User: The target is an ankyrin repeat protein from Cinnamomum micranthum f. kanehirae.

Target sequence: MKDMDERLYEAAIRGDVEKLLDLLNEDALKKADEPFLDRVMRNCIGKDNPLHLGALFGHNEFVREISSRKPEFACQLNSKGLSPLHLAAERGHVLVVKVLLETNADVCFVRDRDGRIPLQLAVIKGRVEVIEELVKAKNITAWLLTDEREPILHFCAKHDQFDALKKLVSLVKDDGFVRLKDNSDNTILHLLSAKKQIKEERRDEEEEEEKEKQEEESLDFIP

Starting minibinder: MSEEDEEGVMLVFDKPTPKGKIRVDMEFVFYKNQLKYVRVEIGGEKKEYKSKEEQIKLLKKAKKNMSKFQKEVVKEILKNLEK

Backbone model:
Amino acid sequence: MKDMDERLYEAAIRGDVEKLLDLLNEDALKKADEPFLDRVMRNCIGKDNPLHLGALFGHNEFVREISSRKPEFACQLNSKGLSPLHLAAERGHVLVVKVLLETNADVCFVRDRDGRIPLQLAVIKGRVEVIEELVKAKNITAWLLTDEREPILHFCAKHDQFDALKKLVSLVKDDGFVRLKDNSDNTILHLLSAKKQIKEERRDEEEEEEKEKQEEESLDFIP
Amino acid sequence: MSEEDEEGVMLVFDKPTPKGKIRVDMEFVFYKNQLKYVRVEIGGEKKEYKSKEEQIKLLKKAKKNMSKFQKEVVKEILKNLEK
């Protein structure tokens, strides 16, 4: 026989809102001293809670139901120091991101064990729609430096996320934003120019190798 | 040790002078979500503002030279200082 916590865990993984509502109705009928969701929250300290699981798998309606009843779940960190918003942002679940920001936009400042806020995870993975929602909710997050003291545009270039870079420039529309420098006094334009030069050198090498193979093959059939 | 837990927000804007415009780099350094100091760089010279009163005075004066988006950033920071 599965207990209620195990059933909630399975419902969160599957996004099963009907199962969630069944569990909540059963709890209401029991009239226990501690509400079910309060006990779940206490038992999930340092672990994935139902919002973590719903966010990871993109179940925006399940996330909405839990968030409306117990918004404090959105502030809990799992064993990796990740909030539900970190997980949704990294995975690109933009509808879940919207729900979590409606619940508490301040979770966008939470840093994981690597020191990353949700916006930075979205940049690493190129989640352009998530980037837009996070910056709209809290503009200041686009101006936060990474732990390596990198502006966010430099971070985009470091991770080869040029669509994310373009989106951030179009969202912020600020001359100072594109004039930010890293610790080496490089602007984003300096970094982009260097990356273009490296790509052109690699392409030229590949073209030379292809020509050499074609010449060898044609010689084999000379009458 | 405490430097390892520091977070930064960096703004860049121009300040008008009688001879033109000069670049201002302004860094807000936070420790555990609290503003620790504001570092200002102008012409290679740096100054840190650690007192709450000096920070508020600096930011209210500097807002005149900032963009709309930078003003939103400063508004968020000032709200936390004036608590």

All structures and binding effects here are computed, not measured.

What does the substitution V9->A in the binder do?

Expert: Binder V9 rests against target I140, W143 and L144. Alanine is predicted to be neutral, so the starting design remains the running best. The binder shifts and A9 reaches the same residues, which may explain why the smaller side chain suffices.

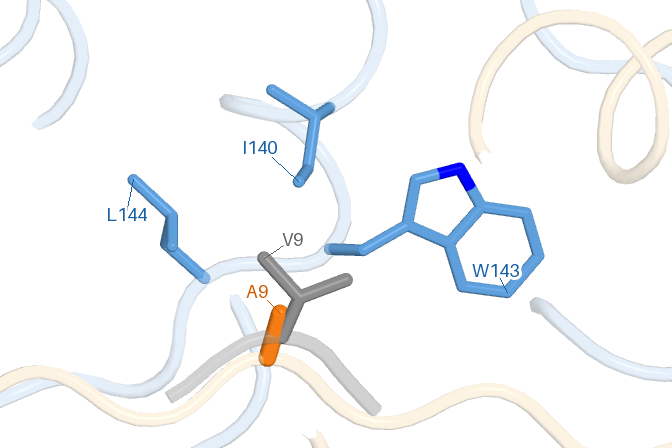
V9->A beside target I140, W143 and L144, with the old binder overlaid on the new pose, the old side chain gray, the new one orange and target residues blue. Only one of the repeated predictions is pictured each time, with dashes for its possible hydrogen bonds; only those that persist from model to model count as bonds in the text.

User: What about E72->Y?

Expert: E72, in the binder's second helix, hydrogen-bonds to target N139. Tyrosine is predicted to weaken binding greatly and is dropped. No reliable pose emerges, leaving the cause unclear.

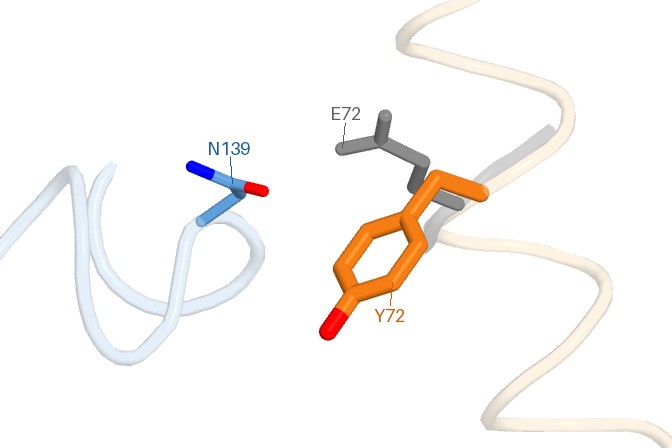
E72->Y beside target N139.

User: And V73->I, next door?

Expert: Binder V73 lies against target I140 and W143. This round is predicted to be deleterious, so valine stays. I73 keeps both partners, but the binder moves, separating its F69 from target K173 and breaking the salt bridge from its E76 to target K138. The extra bulk may fit poorly.

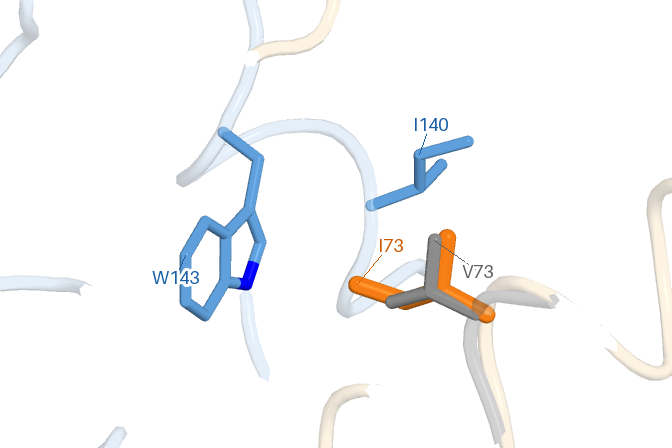
V73->I overlaid near target I140 and W143.

User: How does G8->V fare?

Expert: G8, in the binder's first strand, forms a backbone-to-backbone hydrogen bond with target L145. Valine is predicted to strengthen binding greatly, making this the running best. V8 keeps that bond and adds side-chain packing against L145, probably burying more nonpolar surface while favoring the strand conformation. Binder R39 also no longer sits near the like-charged target R149.

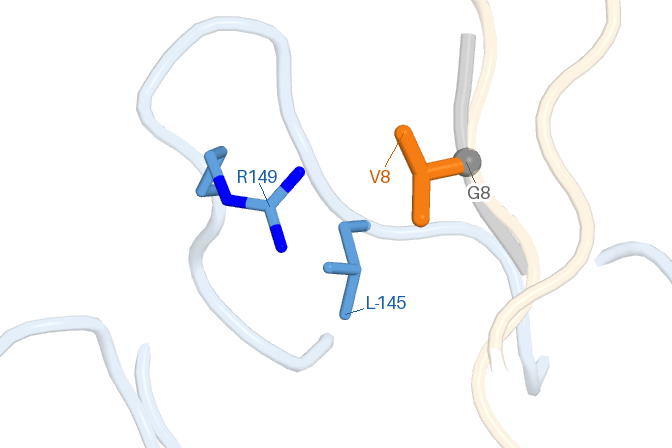
G8->V with target L145 and R149.

User: With V8 carried forward, what does E76->Q do?

Expert: Binder E76 forms a salt bridge with target K138, touches I140 and lies near the like-charged D106. The substitution is predicted to destabilize the complex and is not kept. Q76 has no lasting partner, the pose moves, and binder F69 loses its backbone hydrogen bond to target N139. Attraction to K138 seems to outweigh repulsion from D106.

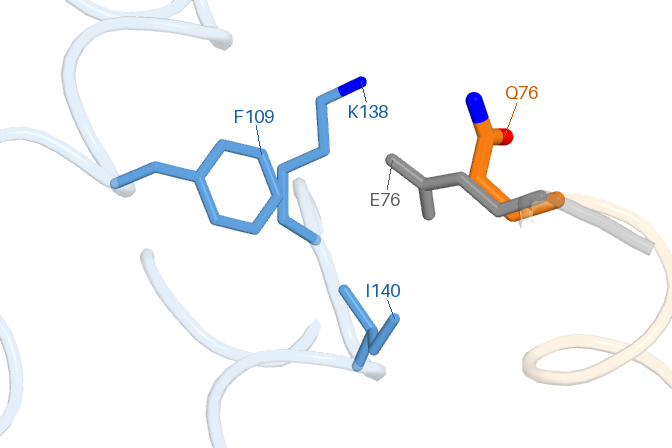
E76->Q with target F109, K138 and I140.

User: What happens with Q70->L?

Expert: Binder Q70 sits against target W143 and D174, hydrogen-bonding to the latter. Leucine is predicted to be strongly deleterious and is discarded. L70 finds no steady contact, and the displaced binder loses interactions with target R111, N139 and K173. The amide probably helps anchor the helix through a bond leucine cannot make.

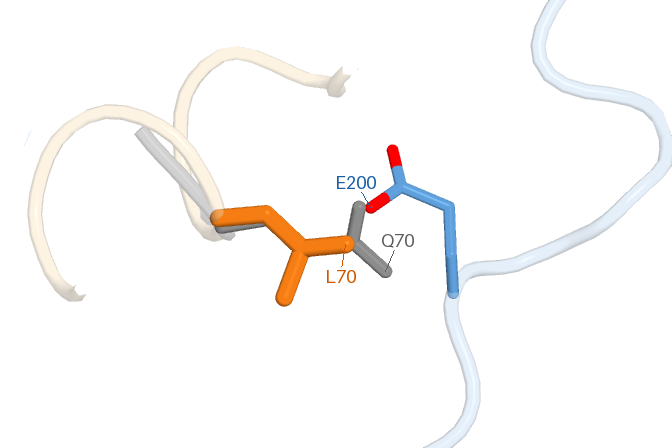
Q70->L overlaid near target E200.

User: How about the charge reversal R23->E?

Expert: R23, in the binder's second strand, hydrogen-bonds to the backbone of target R179 and touches K181, although all are positively charged. The predicted effect is neutral, and arginine stays. E23 forms a salt bridge with R179, but in the shifted pose binder M10 leaves target L180 and binder D14 approaches the acidic target D175. Gains and losses may cancel.

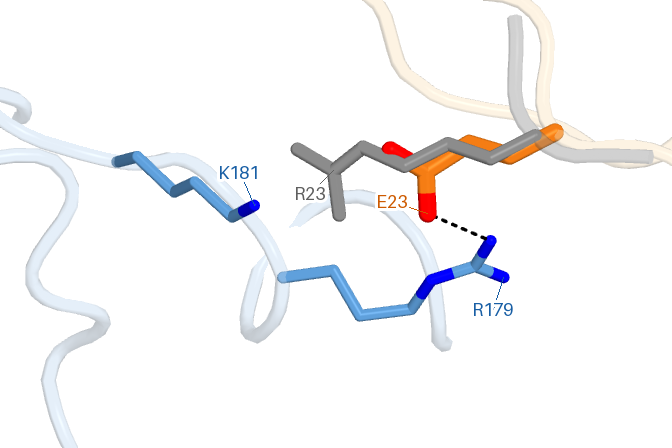
R23->E with target R179 and K181.

User: What does S67->Y do?

Expert: S67, in a binder loop, hydrogen-bonds to target D174. Binding is predicted to weaken sharply, so serine is retained. Y67 leans on target D174 and D175 without that bond, and binder F69 loses its hold on target N139 and K173. The large ring likely pushes the adjoining helix out of place.

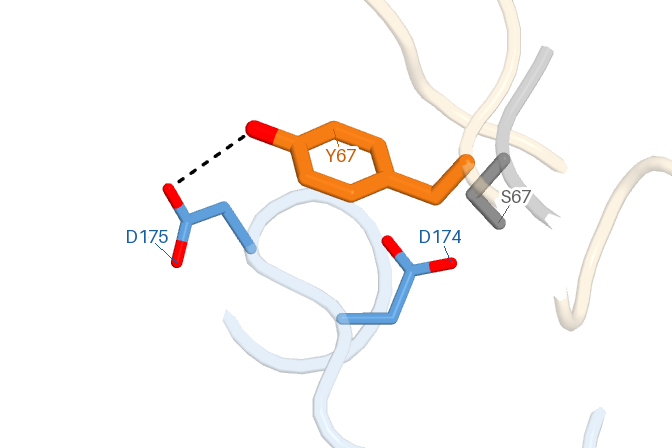
S67->Y with target D174 and D175.

User: And E7->Y?

Expert: Binder E7 lies along target R111 and forms a salt bridge with it. Predicted binding hardly changes, and the running best stands. As the pose adjusts, Y7 meets target L144 and binder E6 gains a backbone hydrogen bond to R111, perhaps compensating for the lost charge pair.

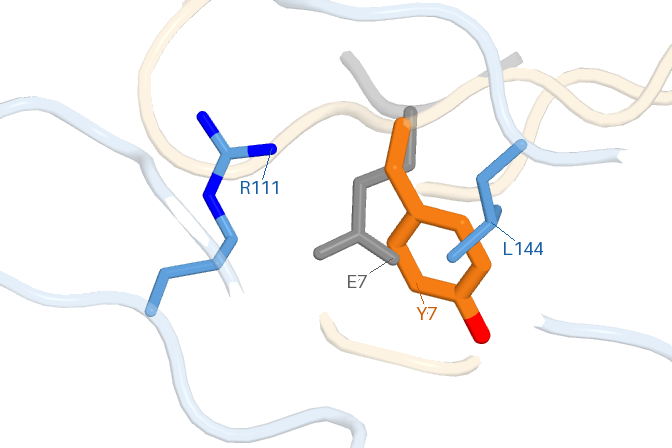
E7->Y with target R111 and L144.

User: What comes of V12->E?

Expert: Binder V12 nestles against target G176, R179 and L180. Glutamate is predicted to destabilize the complex severely and is rejected. E12 gains a salt bridge with R179 but loses L180, while binder E72 loses its bond to target N139. A charge pair apparently cannot replace nonpolar packing here.

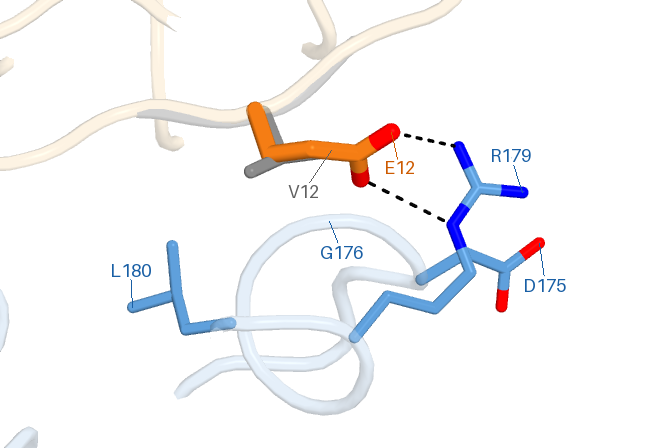
V12->E with target D175, G176, R179 and L180.

User: How does V73->A compare with the running best?

Expert: Binder V73 touches target I140 and W143. This round is predicted to be neutral, so valine remains. A73 reaches only I140, and binder F69 loses its backbone bond to target N139. A smaller nonpolar group seems tolerable despite these losses.

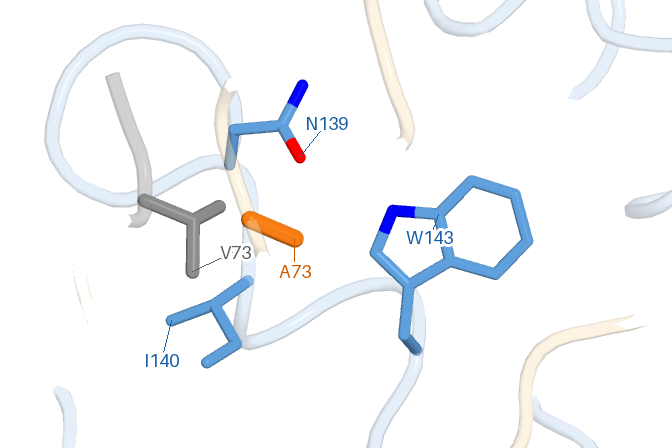
V73->A with target N139, I140 and W143.

User: What about M10->E?

Expert: Binder M10 pairs its backbone with that of target W143 and lays its side chain against L145 and L180. The substitution is predicted to be highly deleterious and is set aside. There is no dependable pose to inspect, but placing a charge between leucines is plausibly costly.

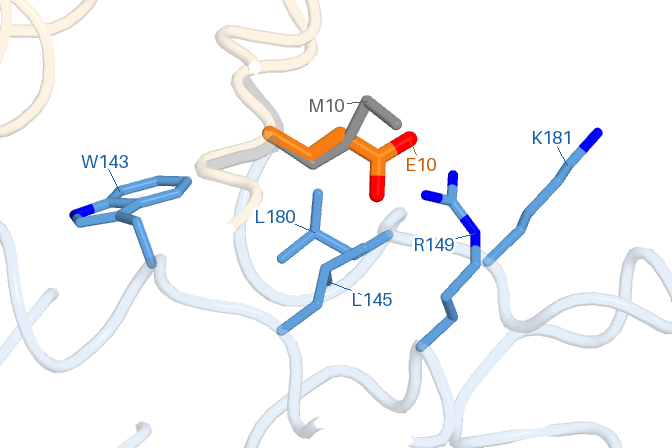
M10->E laid onto the earlier pose, with target W143, L145, R149, L180 and K181.

User: And V73->E?

Expert: The binder's valine contacts target I140 and W143. Glutamate is predicted to weaken binding by a large margin, leaving the running best unchanged. E73 keeps only I140, and the shifted binder loses hydrogen bonds to target N139 and packing with R111. This nonpolar patch probably accommodates a carboxylate poorly.

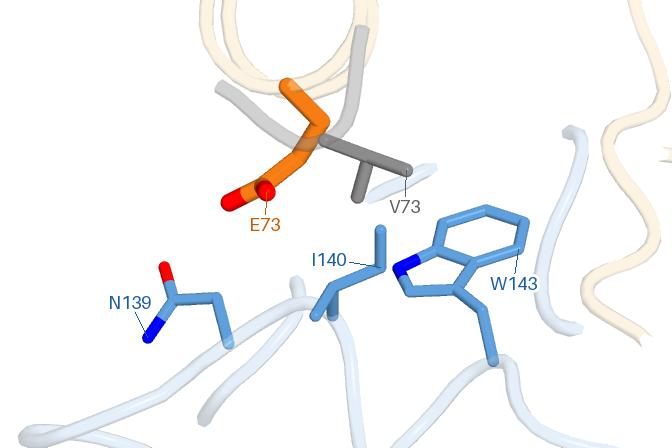
V73->E with target N139, I140 and W143.

User: What is the effect of E27->D?

Expert: E27, in the binder's second strand, forms a salt bridge with target R149. Aspartate is predicted to leave binding about the same and is not adopted. The shorter D27 has no persistent target contact, suggesting that the bridge contributes little.

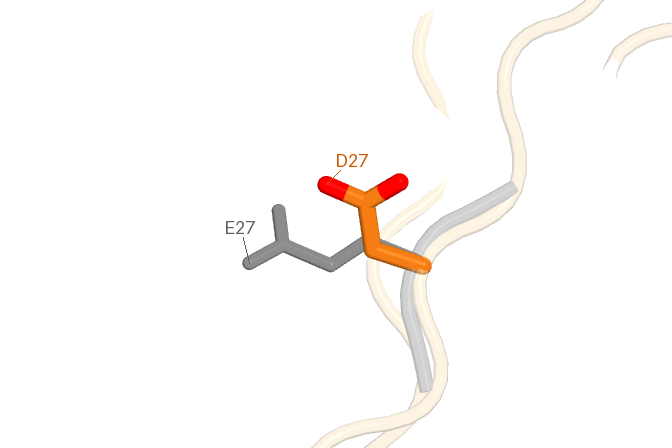
E27->D overlaid, with no target residue close enough to draw.

User: How does F69->Y turn out?

Expert: Binder F69 makes a backbone hydrogen bond to target N139 and rests on V172 and K173. The prediction is neutral, so the running best holds. Y69 preserves these contacts, though binder E72 loses its bond to N139. The added hydroxyl appears to offer little.

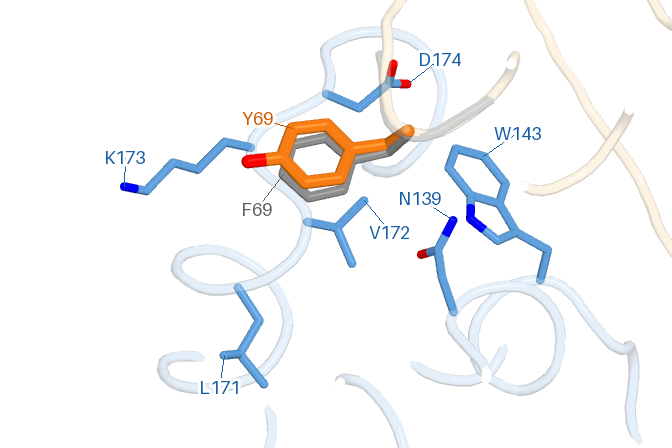
F69->Y overlaid near target N139, W143, V172 and K173.

User: What does E7->V do?

Expert: Binder E7 touches target R111 and pairs with its charge. Valine is predicted neither to stabilize nor to destabilize the complex appreciably, and glutamate stays. In an altered pose, V7 contacts target R111 and L144, so nonpolar packing may again stand in for the salt bridge.

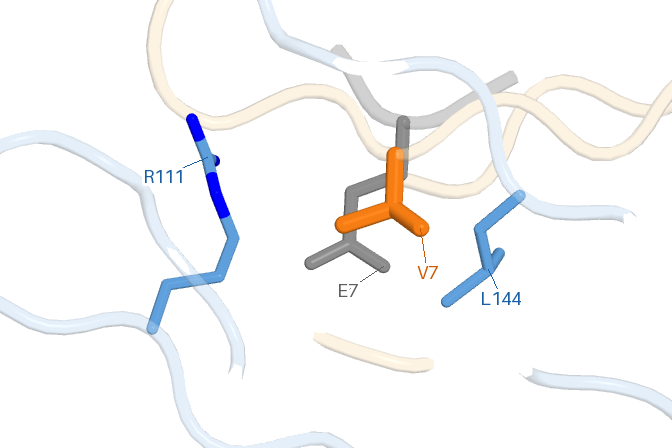
E7->V with target R111 and L144.

User: And F69->N?

Expert: Binder F69 sits against target V172 and K173, with a backbone bond to N139. Asparagine is predicted to be beneficial and joins the running best. N69 keeps the backbone bond and the V172 contact, and adds hydrogen bonds to target N139, W143 and the backbone of V172. Its compact amide likely satisfies polar groups that the rings cannot, outweighing the loss of the K173 contact and of binder E72's bond to N139.

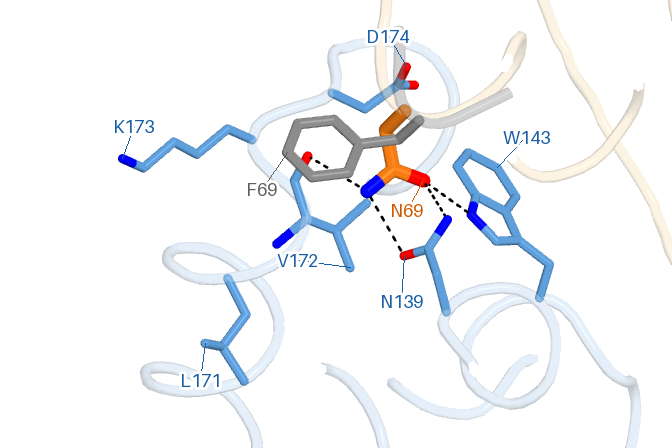
F69->N with target N139, W143, V172 and K173.

User: Which design is best overall, and what does this target want from a binder?

Expert: The best carries G8->V and F69->N. It is predicted to bind much more strongly than the start, with a confidently modelled interface.

Final sequence: MSEEDEEVVMLVFDKPTPKGKIRVDMEFVFYKNQLKYVRVEIGGEKKEYKSKEEQIKLLKKAKKNMSKNQKEVVKEILKNLEK

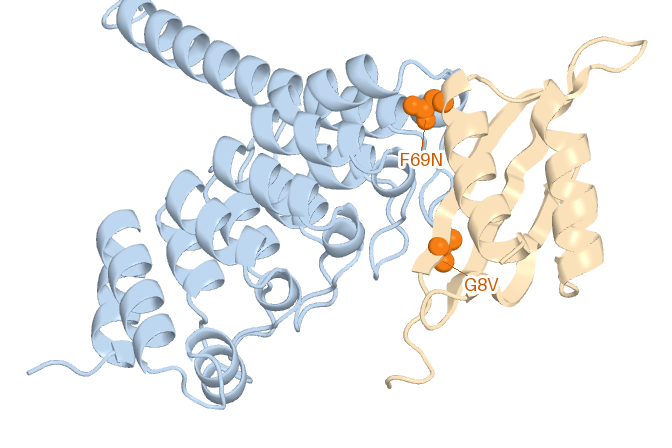
The final complex, with the target pale blue, the binder pale orange and the changed side chains, V8 and N69, as orange spheres.

The predictions favor a binder strand that pairs its backbone with target W143 and L145 and covers the surrounding nonpolar surface. That means valine rather than glycine at binder position 8, a small nonpolar residue at 9, and hydrophobic side chains at 10 and 12 facing target L180.

In and beside the binder's second helix, they favor well-placed polar groups: N69 linking target N139, W143 and V172, S67 and Q70 bonding to target D174, and E76 pairing with target K138. Binder position 73 suits valine or alanine against target I140. Positions 7, 23 and 27 tolerate the substitutions tried.

The predictions argue against glutamate at binder positions 10, 12 and 73, extra bulk at 73, tyrosine at 67 or 72, leucine at 70, and removing the charge at 76.